Nanobody mutations against a Klebsiella aerogenes inner membrane protein

A tryptophan on a short loop between helices is the most distinctive residue of this site, with glutamines on one side and aspartates on the other. The target is an inner membrane protein from Klebsiella aerogenes, possibly just one domain of it, and the binder is a 124-residue nanobody. Every structure and binding outcome here is computed, and none is measured.

Target sequence: MPTTMEIRTLLSACAINSAEWMPLLNKVLGDEQREVRDSAIFLLQALQQKAQGWLTEDDLRLLLEGQRDIARIRANNQSIARQAQLQSTLLRLFDITLLALAGRL

Starting nanobody: QVQLVESGGGLVQPGGSLRLSCAASGFTISDYAMAWFRQAPGKEREGVSWLSAISGSATYVDSVKDRFTISRHNANNTVYLQMNMLKPEDTAIYYCAAREPPLGTRPGEPPRYWGQGTQVTVSS

In silico complex, binder last:
């Protein structure tokens, strides 16, 4: 897992500066729910590949929109409150990332 | 075992053209992001051109736009870099590279693979 400083460097390189972003990431990574953690790792890998030139902005948006849709479905289908909250936190993380990429934050 | 083998380098005069080839084995190139990097003497390795695993879109650094074209031929699992209007500044070892798209199922970065490089020299 990358360090907090490595993640902040990555966000700067991707022009993501939401002050809300890091607390949401820490909450989803702090829980041991595999599906939530795997989605957060996917997000970090996608941002890293974008910063290194392997993904275009449109590629990144497409990938993140797909993961947001999955998170939305999982949050809507979860009957256990804590797990639904984690899926909703993950959904929020993808939402603000996509808004930042569109230049709306 | 994944392997990338570059060819097509050589000595060319300014204004000339070269076509580099990168033959891939051990994976299907349409499933991977493919790229060309270069390293000039005394400089860090830099990306030159990328071919997206997602959309198939080509992108380029500004210094080679409109002169270089990345492409692929899936039937022979080969990526190309057509280099036109070559300048002395393009002199470098050129490396083919491949990267898995994000998967989110492992804690490390997705694997990245490199070829051995092919020398391009642009000189009178």
């Amino acid at each position: 897992m990358p360090t907090t400083m490595e993640i902040r460097t990555l966000l700067s390189a991707c022009a993501i500066n939401s002050a809300e972003w890091m607390p949401l990431l820490n909450k989803v990574l702090g829980d041991e729910q595999r599906e939530v953690r795997d989605s957060a790792i996917f997000l970090l890998q996608a941002l890293q590949q974008k910063a290194q030139g392997w993904l275009t902005e449109d590629d990144l948006r497409l990938l993140l929109e797909g993961q947001r849709d999955i998170a939305r479905i999982r949050a809507n289908n979860q009957s256990i409150a804590r797990q639904a909250q984690l899926q909703s936190t993950l959904l929020r993380l993808f939402d603000i990332t996509l808004l930042a990429l569109a230049g709306r934050l | 075992q994944v392997q990338l083998v570059e060819s097509g380098g050589g000595l060319v005069q300014p204004g000339g053209s070269l076509r580099l080839s990168c033959a891939a084995s051990g994976f299907t190139i349409s499933d991977y992001a493919m790229a060309w990097f270069r390293q000039a003497p005394g400089k860090e390795r830099e990306g030159v051109s990328w071919l997206s695993a997602i959309s198939g879109s080509a992108t380029y650094v500004d210094s080679v736009k409109d002169r270089f074209t990345i492409s692929r031929h899936n039937a022979n699992n080969t990526v190309y870099l057509q280099m036109n209007m070559l300048k002395p500044e393009d002199t470098a070892i050129y490396y083919c590279a491949a990267r898995e798209p994000p998967l989110g199922t492992r804690p490390g970065e997705p694997p990245r693979y490199w070829g051995q490089g092919t020398q391009v020299t642009v000189s009178s």

Numbering is sequential along each chain and follows no antibody scheme. In the starting model, the binder's A33, A35, F37, W50, A97, R99 and R112 surround target W54. CDR2 meets target D59 and L63, while CDR3 runs along the helix carrying target Q45 and Q49. All mutations are in the binder, and each variant is built on and compared with the incumbent, the best design so far.

Variant 1. R99I and E109Q both alter CDR3. R99 packs against target Q49 and W54 and hydrogen-bonds to target Q52, while E109 only grazes target Q48 and Q52. The pair is a large predicted loss for binding, and no reliable pose emerges. Isoleucine cannot make arginine's hydrogen bond and branches close to the backbone, though the two mutations cannot be separated here.

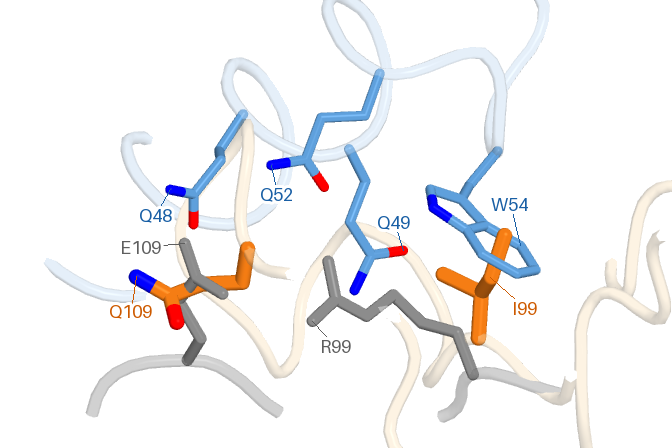
R99I and E109Q near target Q48, Q49, Q52 and W54, with old side chains gray, new ones orange and target residues blue. Each close-up shows one of several predicted models, with close polar atoms joined by dashes; a bond that most other predictions lack is treated as absent in the text.

Variant 2. S52F replaces a CDR2 serine that hydrogen-bonds to target D59, and R106E a CDR3 residue whose backbone bonds to target Q45. With both installed, the binder is predicted to be far inferior, and its placement is uncertain. Phenylalanine offers the aspartate no hydrogen-bond donor, and the charge reversal at 106 may also disturb the loop.

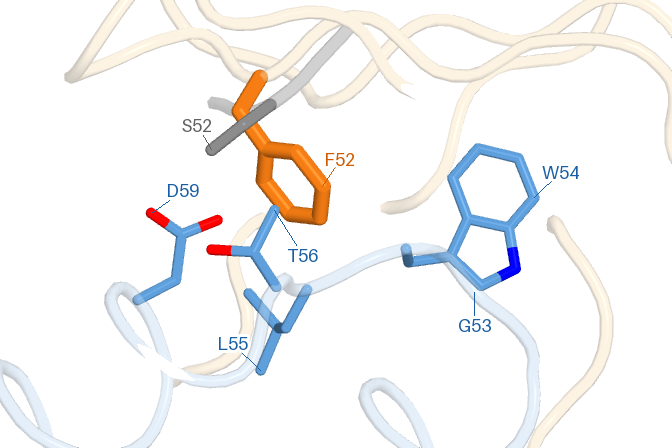
S52F beside target W54, T56 and D59, overlaid on the earlier pose.

Variant 3. S52R changes the same partner of target D59, and P107V replaces a CDR3 proline that brushes target I41. Relative to the incumbent, the modelled interaction is much weaker, with no dependable pose. Arginine suits an acidic patch in principle but may be too long here, and losing proline may loosen CDR3.

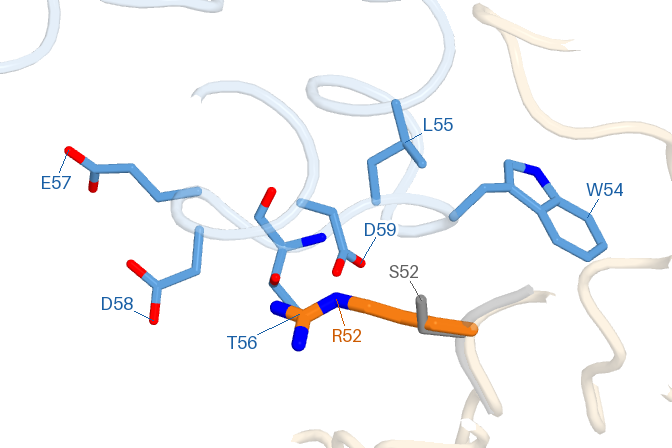
S52R near target E57, D58 and D59, overlaid on the earlier pose.

Variant 4. A33Y in CDR1 and A97I in CDR3 enlarge two alanines that pack against target W54. Applied to the incumbent, they strongly disfavor predicted binding, and the complex cannot be modelled with confidence. The small methyl groups probably leave room for the tryptophan ring, which either larger residue could take away.

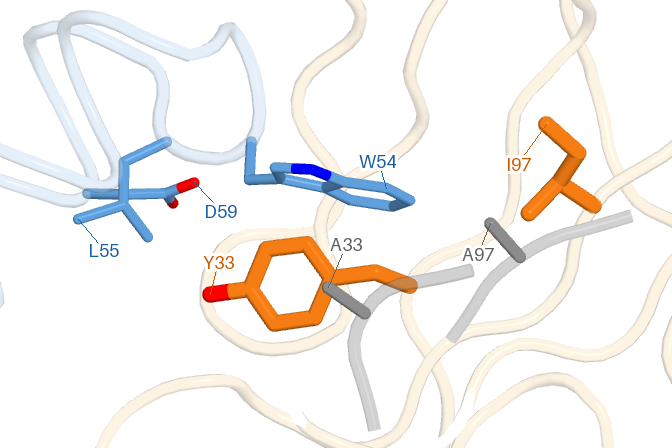
A33Y and A97I around target W54, L55 and D59.

Variant 5. S57K changes a CDR2 serine with no consistent target contact, and R99I again removes the arginine lying against target Q49, Q52 and W54. The prediction flags a large affinity loss, without a trustworthy pose. R99I has now fared badly with two different partners, which casts suspicion on it without isolating it.

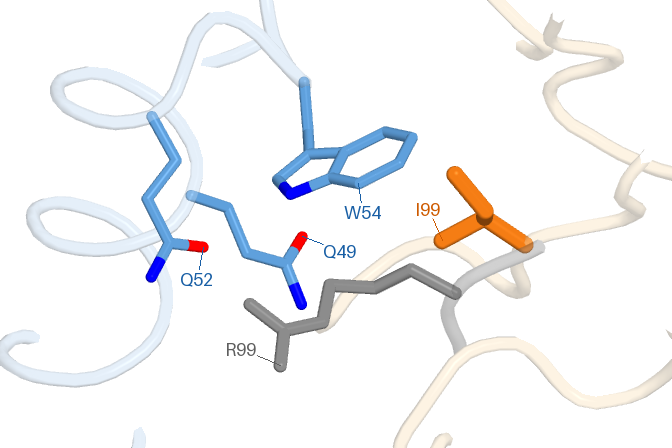
R99I beside target Q49, Q52 and W54.

Variant 6. S55N replaces a second CDR2 serine bonded to target D59, and P107Q the proline at the edge of target I41. With these introduced, computed affinity falls sharply and the pose is unresolved. Asparagine can still donate a hydrogen bond, so its greater reach or the loss of proline's rigidity may be responsible.

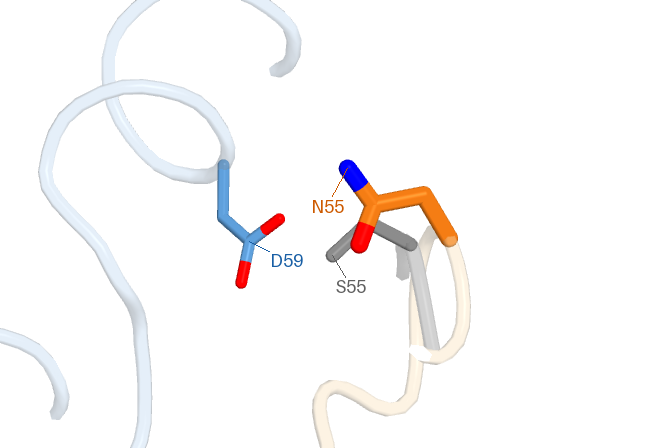
S55N next to target D59.

Variant 7. S57R changes the CDR2 serine that has no regular partner, and T105I a CDR3 threonine that skims target D38. The pair is a predicted gain for binding. R57 forms a salt bridge with target D58, while I105 makes no lasting contact. The new charge pair is the likelier cause, although it is not tested alone. Lysine here in variant 5 came with R99I, so the two basic residues cannot be fairly compared. Both mutations enter the incumbent.

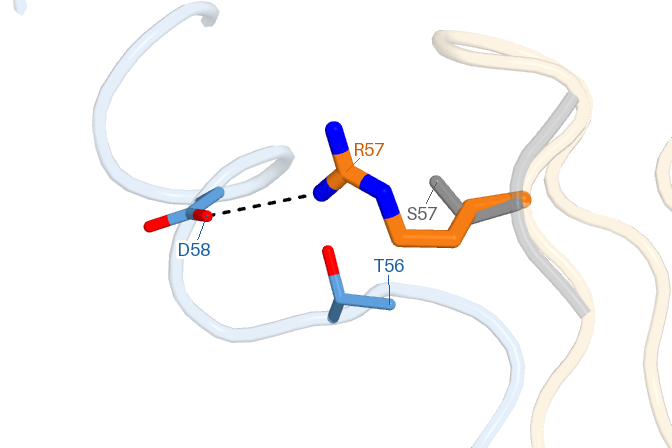
S57R near target T56 and D58.

Variant 8. A97Y enlarges an alanine against target W54, and E100Y replaces a CDR3 residue whose backbone bonds to target Q49. With these installed, the model gives a far inferior binder and no credible pose. As in variant 4, bulk at 97 plausibly crowds the tryptophan, though Y100 may contribute.

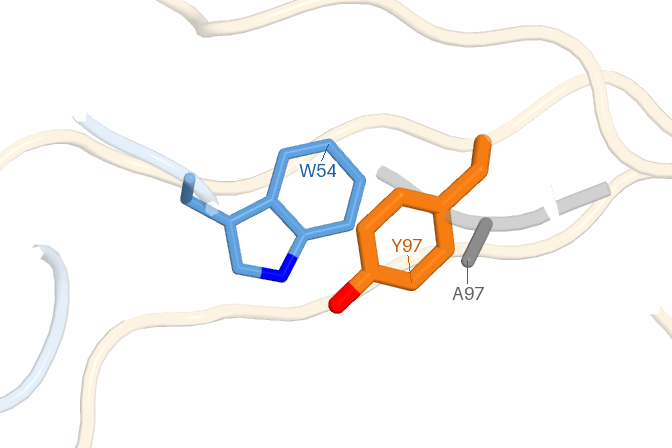
A97Y beside target W54.

Variant 9. R99Q shortens the arginine that packs on target Q49 and W54 and bonds to target Q52, while P101L replaces a CDR3 proline just touching target Q49. Relative to the incumbent, the predicted interaction is stronger. Q99 keeps the packing but loses the hydrogen bond, and L101 lightly touches target Q49 and L55. Binder R112 now bonds to target Q52, and binder P107 packs on target M1. Arginine's own bond is thus dispensable, and glutamine may fit because it is also polar and unbranched near the backbone. Both mutations carry forward, with the credit shared.

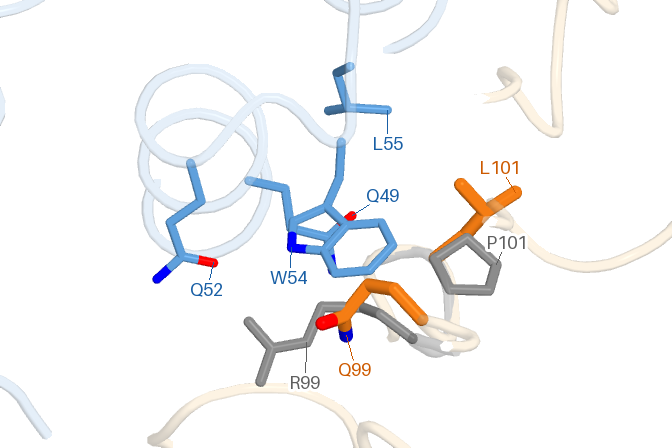
R99Q and P101L near target Q49, Q52, W54 and L55.

Variant 10. E100R and L103Y change two CDR3 residues whose backbones bond to target Q49 and Q45, respectively. Applied to the incumbent, they disfavor modelled binding. R100 keeps its bond, but Y103 merely brushes target F42 and Q45. Binder I105 gains packing on target I41, yet the binder loses the R57 salt bridge, the R106 backbone bond to target Q45 and the P107 contact with target M1. Such scattered losses suggest a shifted fit, perhaps to accommodate the ring.

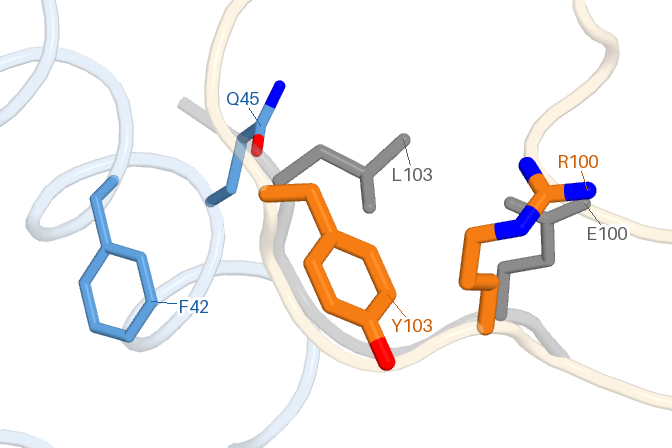
L103Y and E100R, with target F42 and Q45.

Variant 11. L101G removes a side chain lightly touching target Q49 and L55, and L103F changes a residue whose backbone bonds to target Q45. The calculation flags a large affinity loss and settles on no convincing pose. This is another setback with an aromatic at 103, though glycine could also make the loop too flexible.

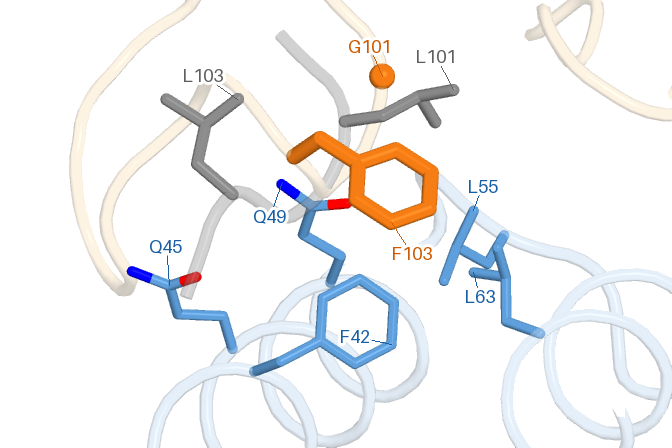
L103F and L101G near target F42, Q45, Q49, L55 and L63.

Variant 12. M34F changes a CDR1 residue marginal to target W54, and R112Q the CDR3 arginine that packs on that ring and bonds to target Q52. With both introduced, predicted affinity falls. F34 stays marginal and Q112 only grazes the two target residues. Binder R106 and P107 also lose their contacts with target Q45 and M1. Glutamine is probably too short to do both of arginine's jobs.

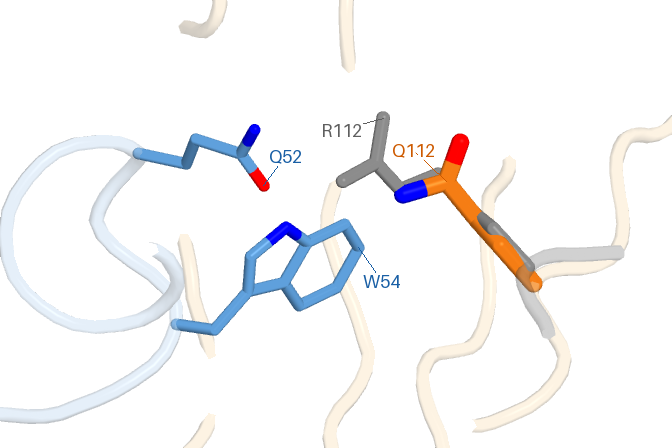
R112Q beside target Q52 and W54.

Variant 13. S52Q lengthens the serine bonded to target D59, and P110D replaces a CDR3 proline packed against target Q45. The pair is a large computed loss for binding, leaving the pose in doubt. Glutamine may overshoot the aspartate, while D110 trades a rigid, nonpolar ring for a charge.

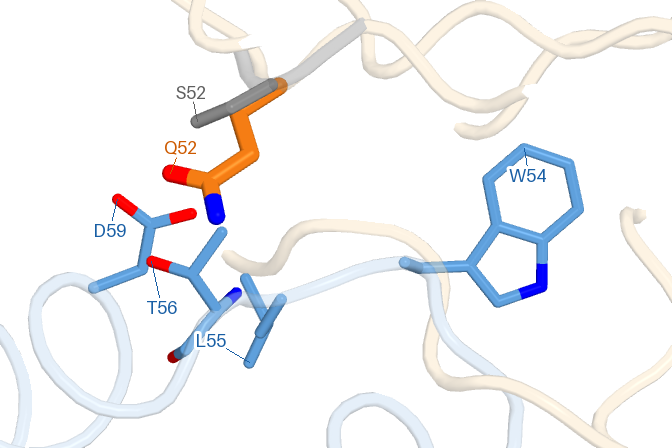
S52Q near target W54, T56 and D59, overlaid on the earlier pose.

Variant 14. A97F enlarges an alanine that in this incumbent only lightly touches target W54, and G108Y replaces a CDR3 glycine whose backbone bonds to target Q45. With these installed, the binder is expected to be far inferior, and no firm pose is found. Either ring could intrude where the two proteins approach closely.

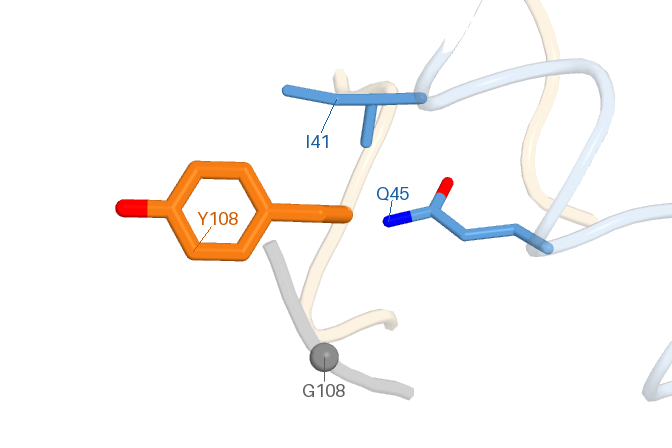
G108Y near target I41 and Q45, overlaid on the earlier pose.

Variant 15. T59S trims a CDR2 threonine at the fringe of target G53 and T56, and G104D replaces another CDR3 glycine bonded through its backbone to target Q45. Relative to the incumbent, the predicted interaction is much weaker, and the docking is unreliable. G104D is the more suspect change, since it restricts the backbone and puts a negative charge near target D38.

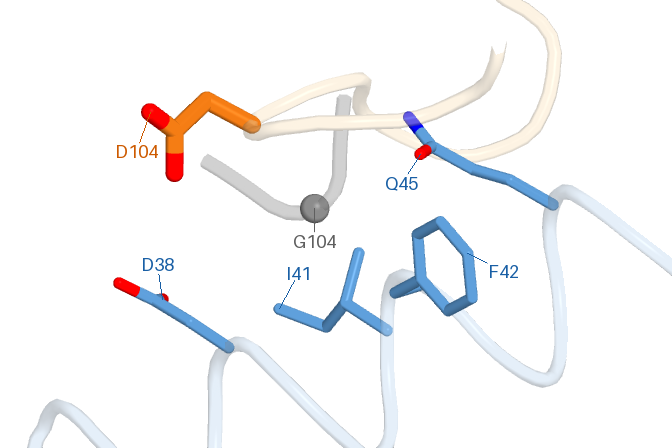
G104D near target D38, I41, F42 and Q45.

Variant 16. L103S shrinks a residue whose backbone bonds to target Q45, and E109Q neutralizes a glutamate that by now bonds to target Q52. Applied to the incumbent, they favor predicted binding. S103 keeps the backbone bond, so the leucine side chain appears unnecessary. Q109 bonds to the backbone of target Q45 and to target Q48 and Q49, and packs on Q45 and Q48. An amide both donates and accepts hydrogen bonds, which plausibly suits this glutamine-rich helix. E109Q also appeared in variant 1, where R99I may have masked any benefit. Both mutations are kept.

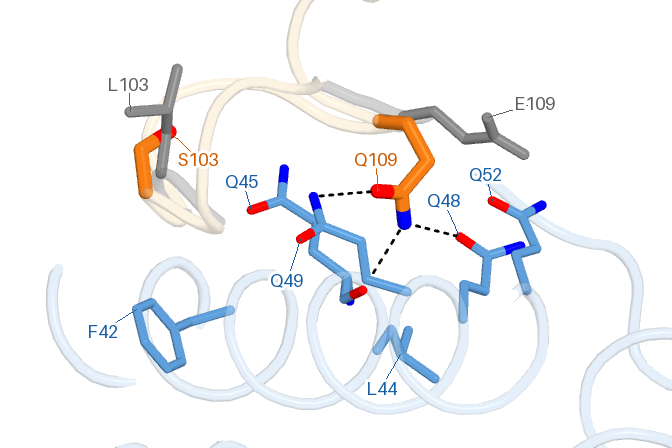
E109Q and L103S near target F42, Q45, Q48, Q49 and Q52.

Variant 17. Q99I replaces the glutamine packed on target Q49 and W54, and P102L a CDR3 proline nestled among target F42, Q45, A46, Q49 and L63. The model flags a large affinity loss and cannot place the binder reliably. Isoleucine at 99 again accompanies a poor result, and leucine may lack the compact shape that fits proline among five neighbours.

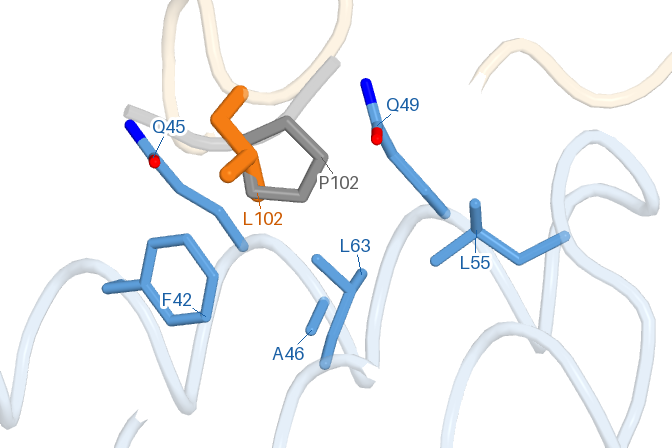
P102L among target F42, Q45, A46, Q49 and L63.

Variant 18. A33E changes a CDR1 alanine against target W54, and P102F the same enclosed proline. With these introduced, computed affinity drops steeply and no confident complex results. Glutamate brings bulk and charge to a nonpolar contact, and phenylalanine probably overfills the proline's hollow. Either could suffice.

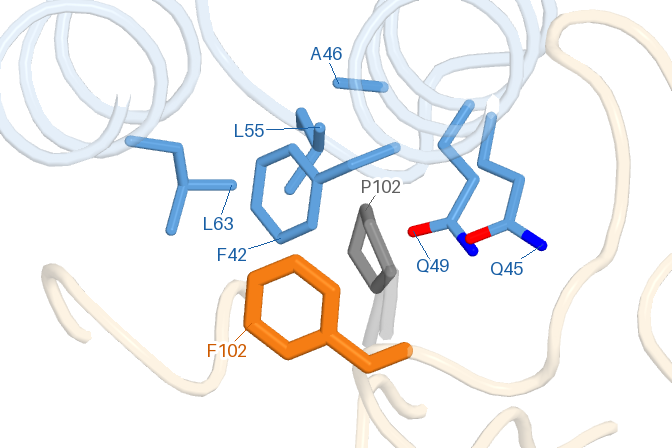
P102F among target F42, Q45, A46, Q49 and L63, overlaid on the earlier pose.

Variant 19. S52N changes the serine bonded to target D59, and R112H the arginine engaging target Q52 and W54. The pair is a large predicted loss for binding. N52 retains the hydrogen bond and adds packing on D59, whereas H112 loses Q52 and hardly reaches W54. The contacts point to position 112, in line with variant 12, but do not fully explain the size of the drop.

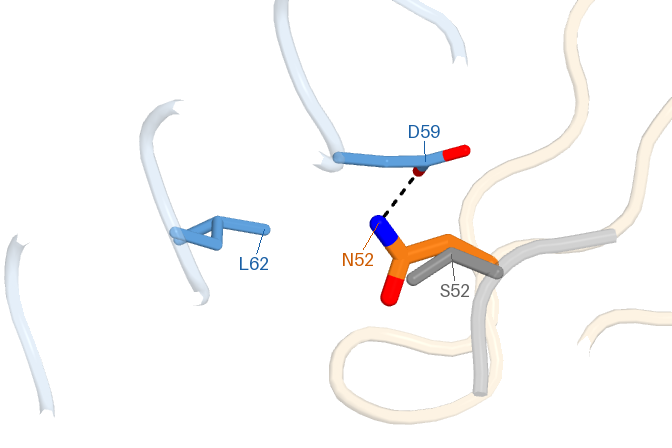
S52N near target D59 and L62, with the old binder overlaid on the new pose.

The best design is variant 16, carrying S57R, R99Q, P101L, L103S, T105I and E109Q. It is predicted to bind far better than the starting nanobody, and its interface is modelled with confidence.

Final nanobody: QVQLVESGGGLVQPGGSLRLSCAASGFTISDYAMAWFRQAPGKEREGVSWLSAISGRATYVDSVKDRFTISRHNANNTVYLQMNMLKPEDTAIYYCAAQELPSGIRPGQPPRYWGQGTQVTVSS

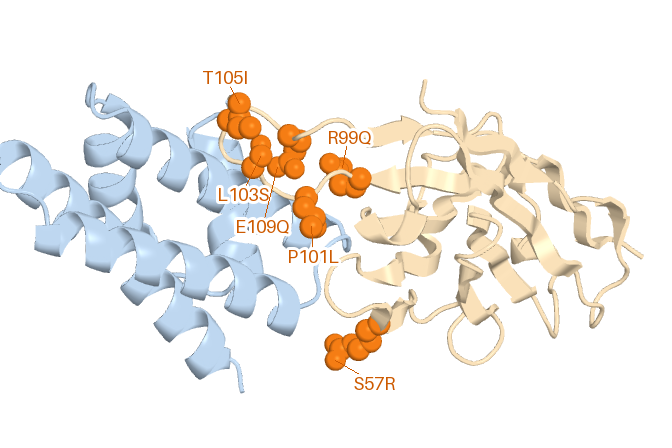
The whole final complex, with the target pale blue, the binder pale orange and side chains that differ from the start as orange spheres.

The predictions favor a binder that encloses target W54 without crowding it. That means small alanines at binder positions 33, 35 and 97, aromatic F37 and W50, glutamine at 99, and a long arginine at 112 that also reaches target Q52. At the acidic patch, they favor a small donor, binder S52, for target D59 and binder R57 for target D58, with binder I54 packing on target D59 and L63.

Along the glutamine-rich helix, the favored CDR3 offers backbone hydrogen bonds from positions 103, 104, 106 and 108 to target Q45, and from 100 to target Q49. Binder P102 fills the hollow by target F42, A46 and L63, binder P107 and P110 add packing, and binder Q109 supplies an amide to target Q45, Q48 and Q49.

Since every mutation is tested in a pair, the cautions are inferences. The predictions disfavor enlarging binder positions 33, 52 or 97, placing isoleucine at 99 or an aromatic at 103, shortening R112, and replacing G104, G108 or the prolines at 102, 107 and 110.